Researcher: A phenylalanine sits beside an aspartate in one loop of our target, a bacterial peptidase, offering an aromatic ring and a charge side by side. We have a 64-residue minibinder against that site.

Target: MNNEAILAATRCWVEGTVVGLNLCPFAAVPVEAGRIRYLVCPESDMDGIYRAILAEFETMLQLQDAEASLLIVPAGLEAFDDYLDLLQVVEEVIPEAGLEGKFQLASFHPDYQFDGSDESDPANYTNRSPYPMFHFIREESLAEALKHYPQPELIPQRNIELLREMGLEAVEQRLARCRKKVG

Starting binder: MKKIIEAVIPYLESVMGPKVTEEIKEKIRSFKDNPKELVKFLKKLPNRVISKQFIRLLILVKQQ

Here is the predicted structure of the unmutated complex.
């Protein structure tokens, strides 16, 4: 589809929801500094997407000026179960490829749903994004950010409680605004 | 370690719901001085949506 529109929707969500609601307190500095790499995956079949993920690990091993990378997959992973299947395969490769301790993946999908919640639970929006995507996080950067952050273990539950307090309509509107801007 | 366990149980209850039995909670509490064993146990829980990012965050917190 139109890569410029895909990138615009993703930036809107990152800046407005991820950073704007402080869902990842470690993201604001690299986002504001322009140190996040955004890439639209050109592949739409599972093997092609898998190879694109491996290629992005290679790129991030060689780059030092990108703090993190978002690989956006606009086609091929519409079903959340297919997304989770691929995510599981990739996460099993990380230790075998010697990447454990260097990178971890955060998962984002438009239909993200926790096991313990129904689809209308606002808490699901901690991980709902405009498109399926894989977030490549440098563990060294995360460890450095954690040195001065008090009680980081509380972040996940704080996010759930915040989104539940905001309510479904408000969180849906935040994401819908990003989608409408691009299409 | 006690702060980590106190954070883990409410989060798991939120994302896994009734699948987080009292047996699971007692098992989690049993790892109070062994963060590596806690992480191994959490990785084996039957939940595809618990982010490994959360589990890795717990490891990194312990390394402080």
């Amino acid at each position: 589809m139109n890569n410029e529109a895909i990138l615009a929707a993703t930036r809107c969500w990152v800046e407005g929801t991820v950073v704007g609601l402080n869902l990842c307190p470690f993201a604001a500095v690299p986002v504001e500094a322009g140190r996040i790499r955004y890439l639209v995956c050109p592949e739409s079949d599972m093997d092609g997407i898998y190879r694109a993920i491996l290629a992005e690990f290679e790129t991030m091993l060689q780059l030092q000026d990108a703090e993190a990378s978002l690989l956006i997959v606009p086609a091929g992973l519409e079903a959340f179960d297919d997304y989770l299947d691929l995510l599981q395969v990739v996460e099993e490769v990380i230790p075998e490829a010697g990447l454990e301790g260097k990178f971890q993946l955060a998962s984002f999908h438009p239909d993200y749903q926790f096991d313990g919640s129904d689809e209308s639970d606002p808490a699901n929006y901690t991980n709902r994004s405009p498109y399926p995507m894989f977030h490549f996080i440098r563990e060294e950067s995360l460890a450095e950010a954690l040195k001065h952050y008090p009680q980081p273990e509380l972040i996940p539950q704080r996010n759930i409680e915040l989104l539940r307090e905001m309510g479904l309509e408000a969180v849906e509107q935040r994401l819908a605004r990003c989608r409408k801007k691009v299409g | 370690m006690k702060k980590i366990i106190e954070a883990v149980i409410p989060y798991l209850e939120s994302v896994m719901g009734p699948k987080v039995t009292e047996e699971i909670k007692e098992k989690i509490r049993s790892f109070k001085d062994n963060p590596k064993e806690l992480v191994k146990f959490l990785k084996k829980l039957p939940n595809r949506v618990i982010s490994k990012q959360f589990i890795r965050l717990l490891i990194l917190v312990k390394q402080q």

How do the two meet?

Modeller: All the structures and effects on binding here are model predictions, with no assay behind them. That pair is the target's F114 and D115. The binder's first helix and loops reach it, while its fourth helix lies near the target's E139, L146, E153 and P156.

Researcher: Would L60A/Q64R make the binder better?

Modeller: Probably not; predicted binding looks unchanged. Near the end of the fourth helix, L60 only grazes the target's E139 and A143, and the terminal Q64 grazes its K147, so there seems little to lose. The candidate cannot be placed confidently, which leaves its new contacts unknown. We keep the starting design.

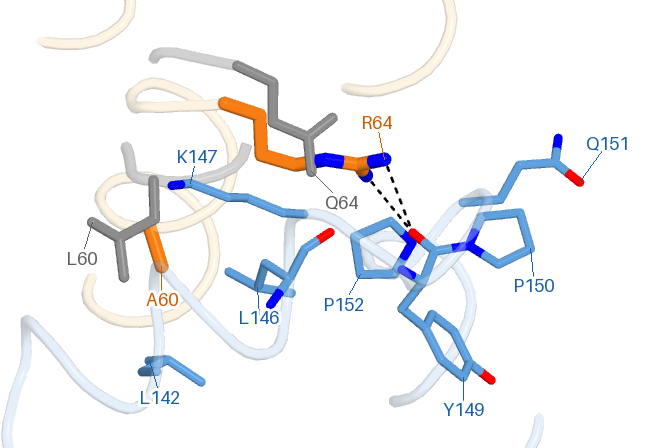
L60A/Q64R near the target's L146, K147 and P152, with old side chains gray, new ones orange and target residues blue. In every panel, a dashed line is a polar contact in that particular model; the text follows the consensus of the predictions, so the two can differ.

Researcher: So if I introduce L58M, does binding go down?

Modeller: No, it is predicted to hold steady. Leucine and methionine both rest against the target's E153 from the fourth helix. One hydrophobic side chain apparently does the other's job, and L58 stays.

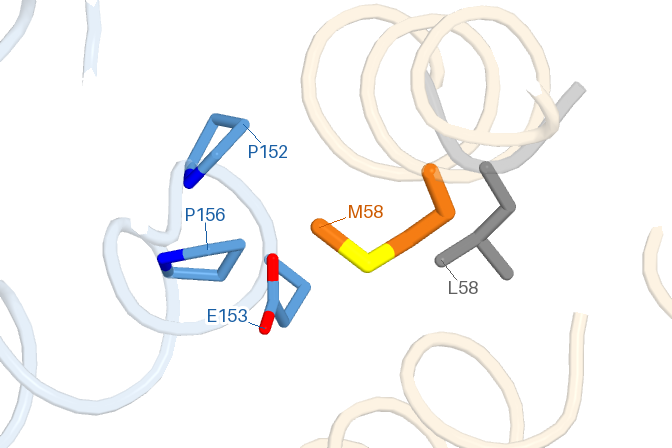
L58M beside the target's P152, E153 and P156.

Researcher: With N47F/R56Y, is binding tightened or loosened?

Modeller: Greatly tightened, by the look of the prediction. In the fourth helix, R56 forms a salt bridge with the target's E139, whereas Y56 settles against its F26, L142, L146 and I155. That hydrophobic cluster plausibly suits a ring better than a charge. In the binder's loop, F47 leans on the target's D115, which N47 hardly reaches.

The pose also shifts: the binder's I50 gains a backbone hydrogen bond to the target's S107, and its K52 meets the target's C24 and H135. Neither change can take the credit alone, and together they give the best design so far.

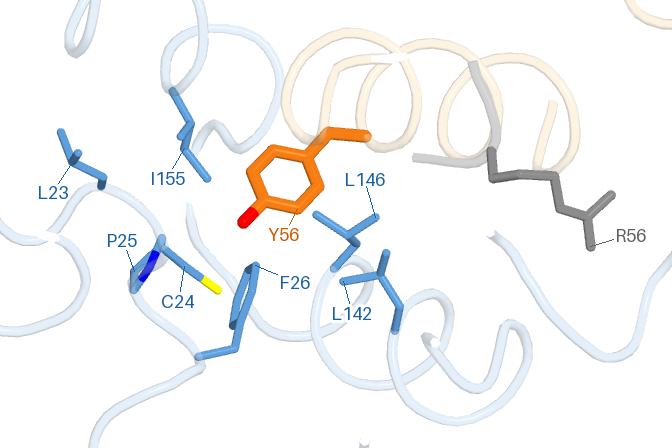
R56Y among the target's F26, L142, L146 and I155, with the old binder laid onto the new pose.

Researcher: Does the V15W candidate retain less affinity than that design?

Modeller: Yes, far less is predicted. In the first helix, V15 touches the target's F114 and makes backbone hydrogen bonds with its D115 and G116. Tryptophan keeps F114 and reaches the target's I160, but those bonds disappear. The binder's Y11 also loses I160, and its S14 loses a hydrogen bond to the target's Q157. I infer that the bulky ring pushes the helix out of place. We keep valine.

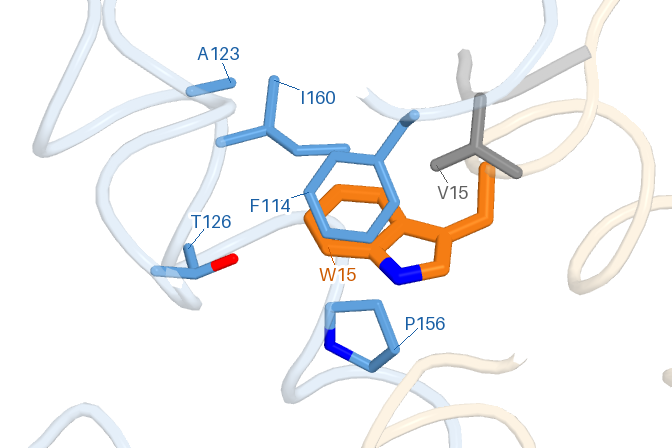
V15W near the target's F114, P156 and I160.

Researcher: Would K52E/V61I disrupt binding?

Modeller: No, it enhances predicted binding. Early in the fourth helix, K52 lies against the target's C24, H135 and I137. E52 keeps I137 and hydrogen-bonds to H135, a natural partner for a carboxylate. Position 61 has no lasting target contact either way, and the binder's K43 loses a salt bridge to the target's E100. The new hydrogen bond is the likelier explanation, though it isn't isolated. Both changes join the best design so far.

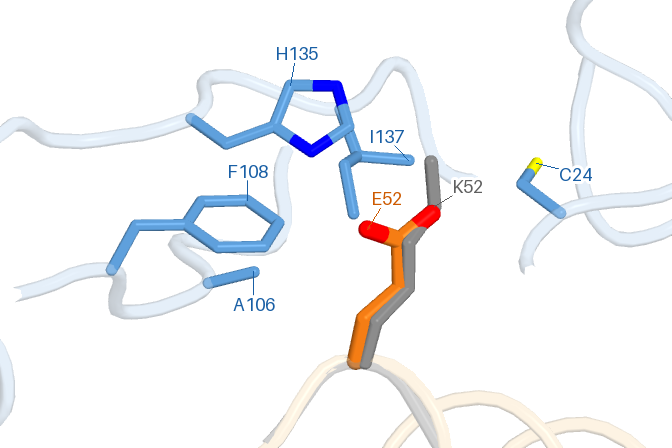
K52E beside the target's C24, H135 and I137.

Researcher: How would K2E change the binder's engagement with the target?

Modeller: It leaves modelled engagement about the same. Neither residue makes a steady target contact from the start of the first helix, so reversing the charge probably matters little. K2 stays.

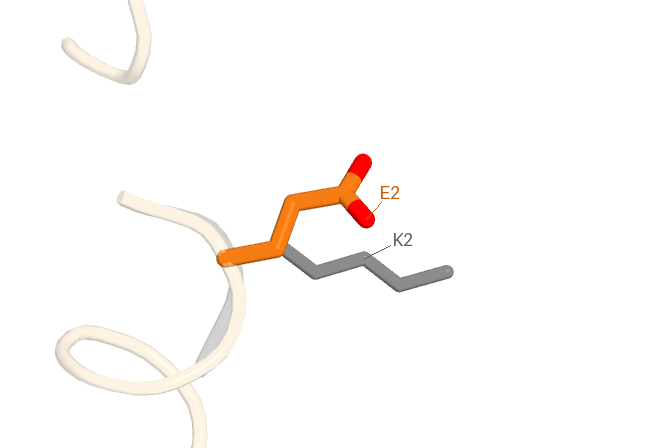
K2E, with no target residue close enough to draw.

Researcher: Would Q53K/Q63S make the binder better?

Modeller: Probably not; it is predicted to be worse. Both sit in the fourth helix. K53 keeps glutamine's contact with the target's P156, adding its I155 and a hydrogen bond to its L23 backbone. But Q63 hydrogen-bonds to the target's A143 backbone and touches its K147, and the shorter serine does neither. That loss may matter, as may the cost of tucking a charge among hydrophobic residues. We take neither change.

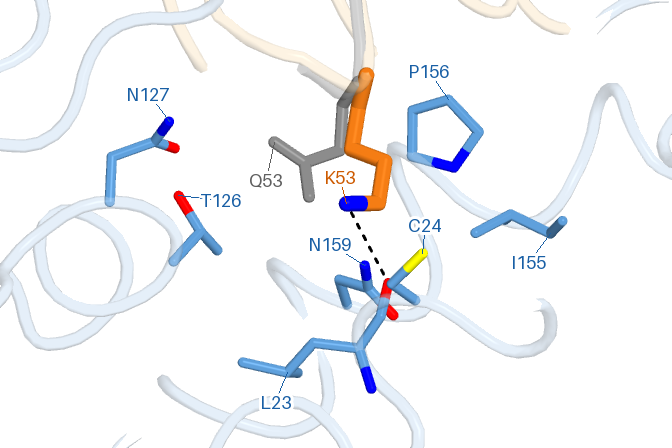
Q53K near the target's L23, I155 and P156.

Researcher: If I introduce P46H, does binding go down?

Modeller: No, it holds steady in the prediction. This loop proline only brushes the target's D115, and histidine finds no lasting partner. The position seems peripheral, and P46 stays.

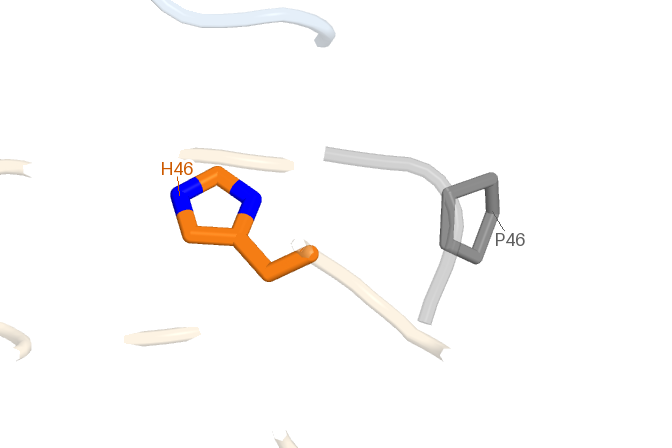
P46H with the old binder laid onto the new pose and no target residue near enough to draw.

Researcher: With R48Q/L57F, is binding tightened or loosened?

Modeller: Seemingly neither, as modelled. The loop residue R48 makes a salt bridge with the target's D81 and touches its F80, L84 and D115; glutamine keeps only L84. In the fourth helix, F57 covers the target's E153 and P156 just as leucine does. Gains elsewhere, including a hydrogen bond from the binder's Q53 to the target's N159, may offset the losses. Neither change is kept.

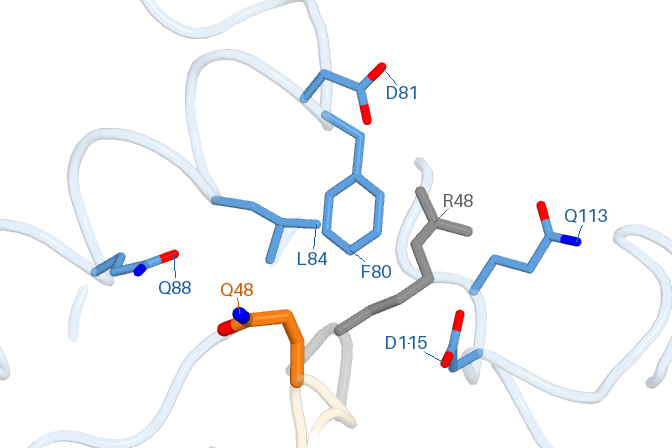
R48Q near the target's F80, D81, L84 and D115.

Researcher: Does the G17S/R48L candidate retain less affinity than the best design so far?

Modeller: No, its predicted affinity is about the same. In the loop after the first helix, S17 loses glycine's faint contact with the target's G116. L48 merely skims the target's D115, so the D81 salt bridge again looks dispensable. Meanwhile the binder's S14 switches its hydrogen bond from the target's Q157 to R164. We keep G17 and R48.

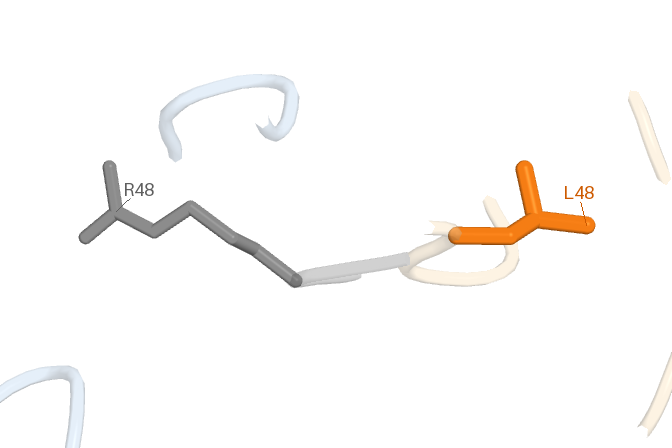
R48L with the old binder laid onto the new pose and no target residue within drawing range.

Researcher: Would K43L/Q63L disrupt binding?

Modeller: No, predicted binding looks undisturbed. K43, in the third helix, scarcely reaches the target's E100, and L43 has no steady contact. L63 gives up glutamine's hydrogen bond but still lies against the target's A143 and K147. Since serine loses both contacts, reach may count for more here than polarity. Neither change is carried forward.

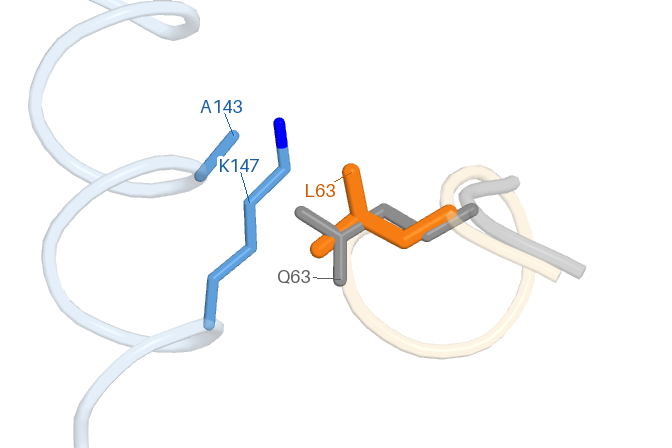
Q63L beside the target's A143 and K147.

Researcher: How would E52L/L60A change engagement?

Modeller: It sharply weakens predicted engagement. L52 touches the target's C24, A106 and F108, but leaves its I137 and cannot hydrogen-bond to its H135. L60 now rests on the target's L146, P152 and E153, whereas alanine only grazes P152. The earlier candidate with L60A comes before the pose shift, when that leucine has little contact to lose. Either loss could be responsible, and we keep E52 and L60.

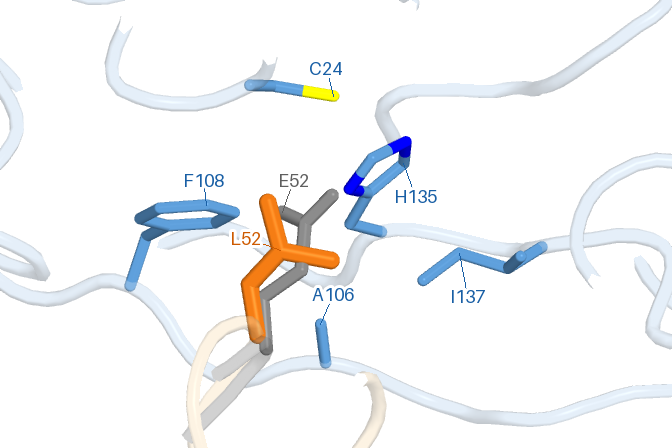
E52L near the target's A106, F108, H135 and I137.

Researcher: Would I24Y make the binder better?

Modeller: Probably, yes; predicted binding improves. Yet this position in the second helix has no steady target contact with either side chain. The differences lie in the binder's loop: F47 gains the target's L87, Q88 and E91, while V49 loses the target's L84 and Y112. Tyrosine may reposition that loop indirectly, though the contacts don't show how. This becomes the best design so far.

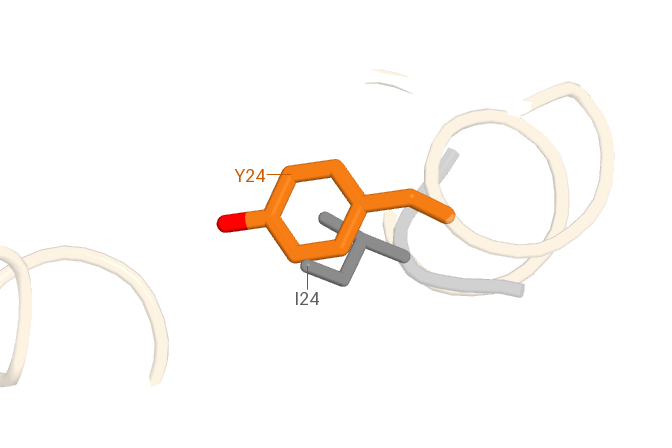
I24Y, with no target residue close enough to show.

Researcher: So if I introduce V49L, does binding go down?

Modeller: No, it is expected to hold steady. Both side chains lean on the target's D115 from that same loop. A backbone hydrogen bond to the target's Y112 passes from the binder's F47 to its R48, and bonds to the target's Q113 and D115 are lost. The extra carbon seems to buy nothing, so V49 stays.

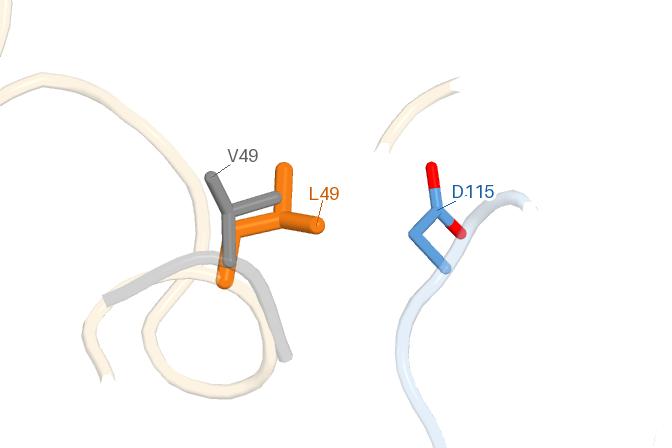
V49L beside the target's D115.

Researcher: With S14A/M16W, is binding tightened or loosened?

Modeller: Loosened, going by the prediction. In the first helix, S14 hydrogen-bonds to the target's Q157, touches its I160 and bonds through the backbone to its R164. Alanine has no hydroxyl and only brushes the last two. W16 meets the target's D115, where methionine just skims its G116. But the binder's K19 loses its salt bridge to D115, and its F47 loses the target's L87 and Q88. Lost polar contacts or added bulk could explain it, and we take neither change.

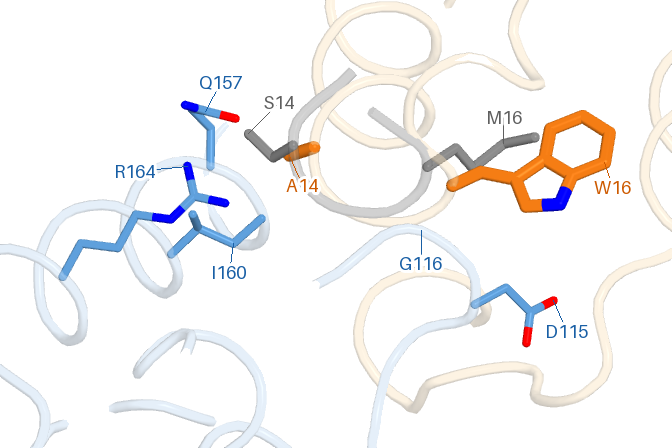
S14A/M16W near the target's D115, G116, Q157, I160 and R164.

Researcher: Does the S14P/K62Q candidate retain less affinity than the best design so far?

Modeller: Yes, much less, as computed. Proline trades serine's hydrogen bonds for glancing contacts with the target's D115, G116, S117, I160 and R164. Lacking a backbone NH, it may also distort the first helix. In the fourth helix, neutral Q62 cannot keep lysine's salt bridge to the target's E139. Both could contribute, so S14 and K62 stay.

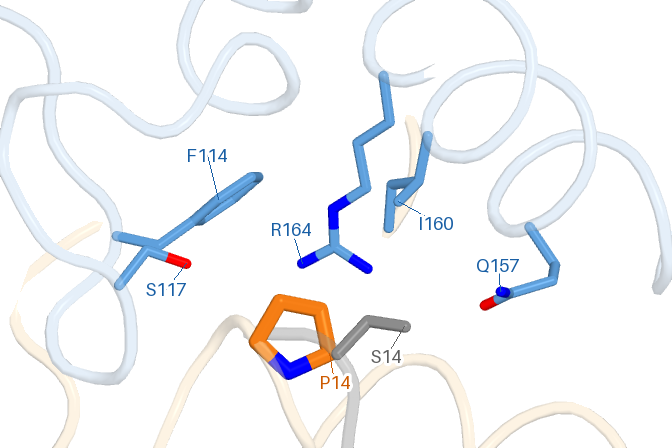
S14P near the target's S117, Q157, I160 and R164.

Researcher: Would E52N/Y56F disrupt binding?

Modeller: No, modelled binding looks undisturbed. N52 keeps the target's A106 and F108, loses its H135 and I137, and hydrogen-bonds instead to the backbone at its S107 and T126. F56 keeps all of tyrosine's hydrophobic partners and adds the target's C24. This suggests that neither the charge at 52 nor the hydroxyl at 56 is essential. With no gain, we keep E52 and Y56.

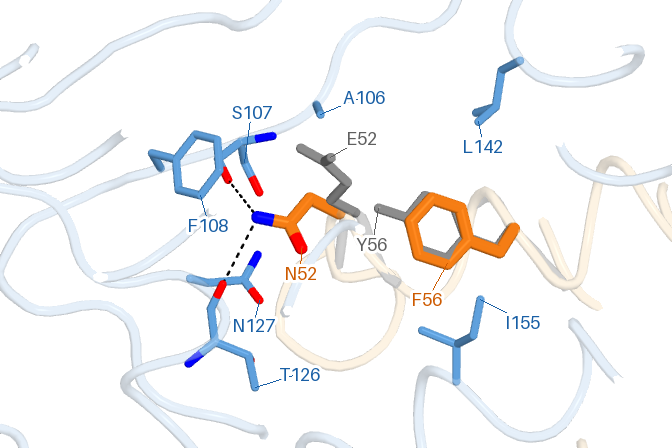
E52N/Y56F near the target's S107, F108, T126, L142 and I155.

Researcher: Which design is best overall?

Modeller: The one carrying I24Y/N47F/K52E/R56Y/V61I. It is predicted to bind far better than the start, with a confidently modelled interface.

Final binder: MKKIIEAVIPYLESVMGPKVTEEYKEKIRSFKDNPKELVKFLKKLPFRVISEQFIYLLILIKQQ

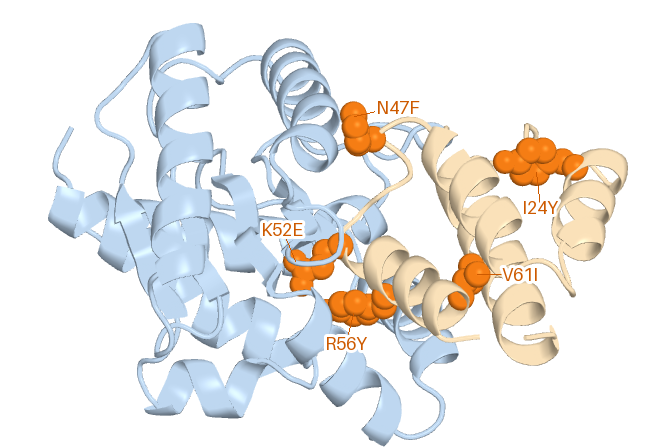
The final complex, with the target pale blue, the binder pale orange and side chains that differ from the start as orange spheres.

Researcher: What does this target want from a binder?

Modeller: The predictions favor an aromatic ring at binder position 56, against the target's F26, L142, L146 and I155. Along that helix, they favor a hydrogen-bonding side chain such as glutamate or asparagine at 52, leucine at 60, lysine at 62 facing the target's E139, and enough length at 63 to reach its A143. These readings rest on paired changes, so each is tentative.

In the first helix, they favor serine at 14 near the target's Q157 and R164, and a compact valine at 15, whose backbone pairs with the target's D115 and G116. They also favor phenylalanine at 47 against the target's L87, Q88 and E91, apparently helped from a distance by tyrosine at 24. Positions 2, 46, 48 and 49 tolerate the replacements considered.

The clearest thing to avoid is tryptophan at 15. The predictions also disfavor the pairs that put alanine or proline at 14, combine lysine at 53 with serine at 63, or make 52 hydrophobic while shrinking 60.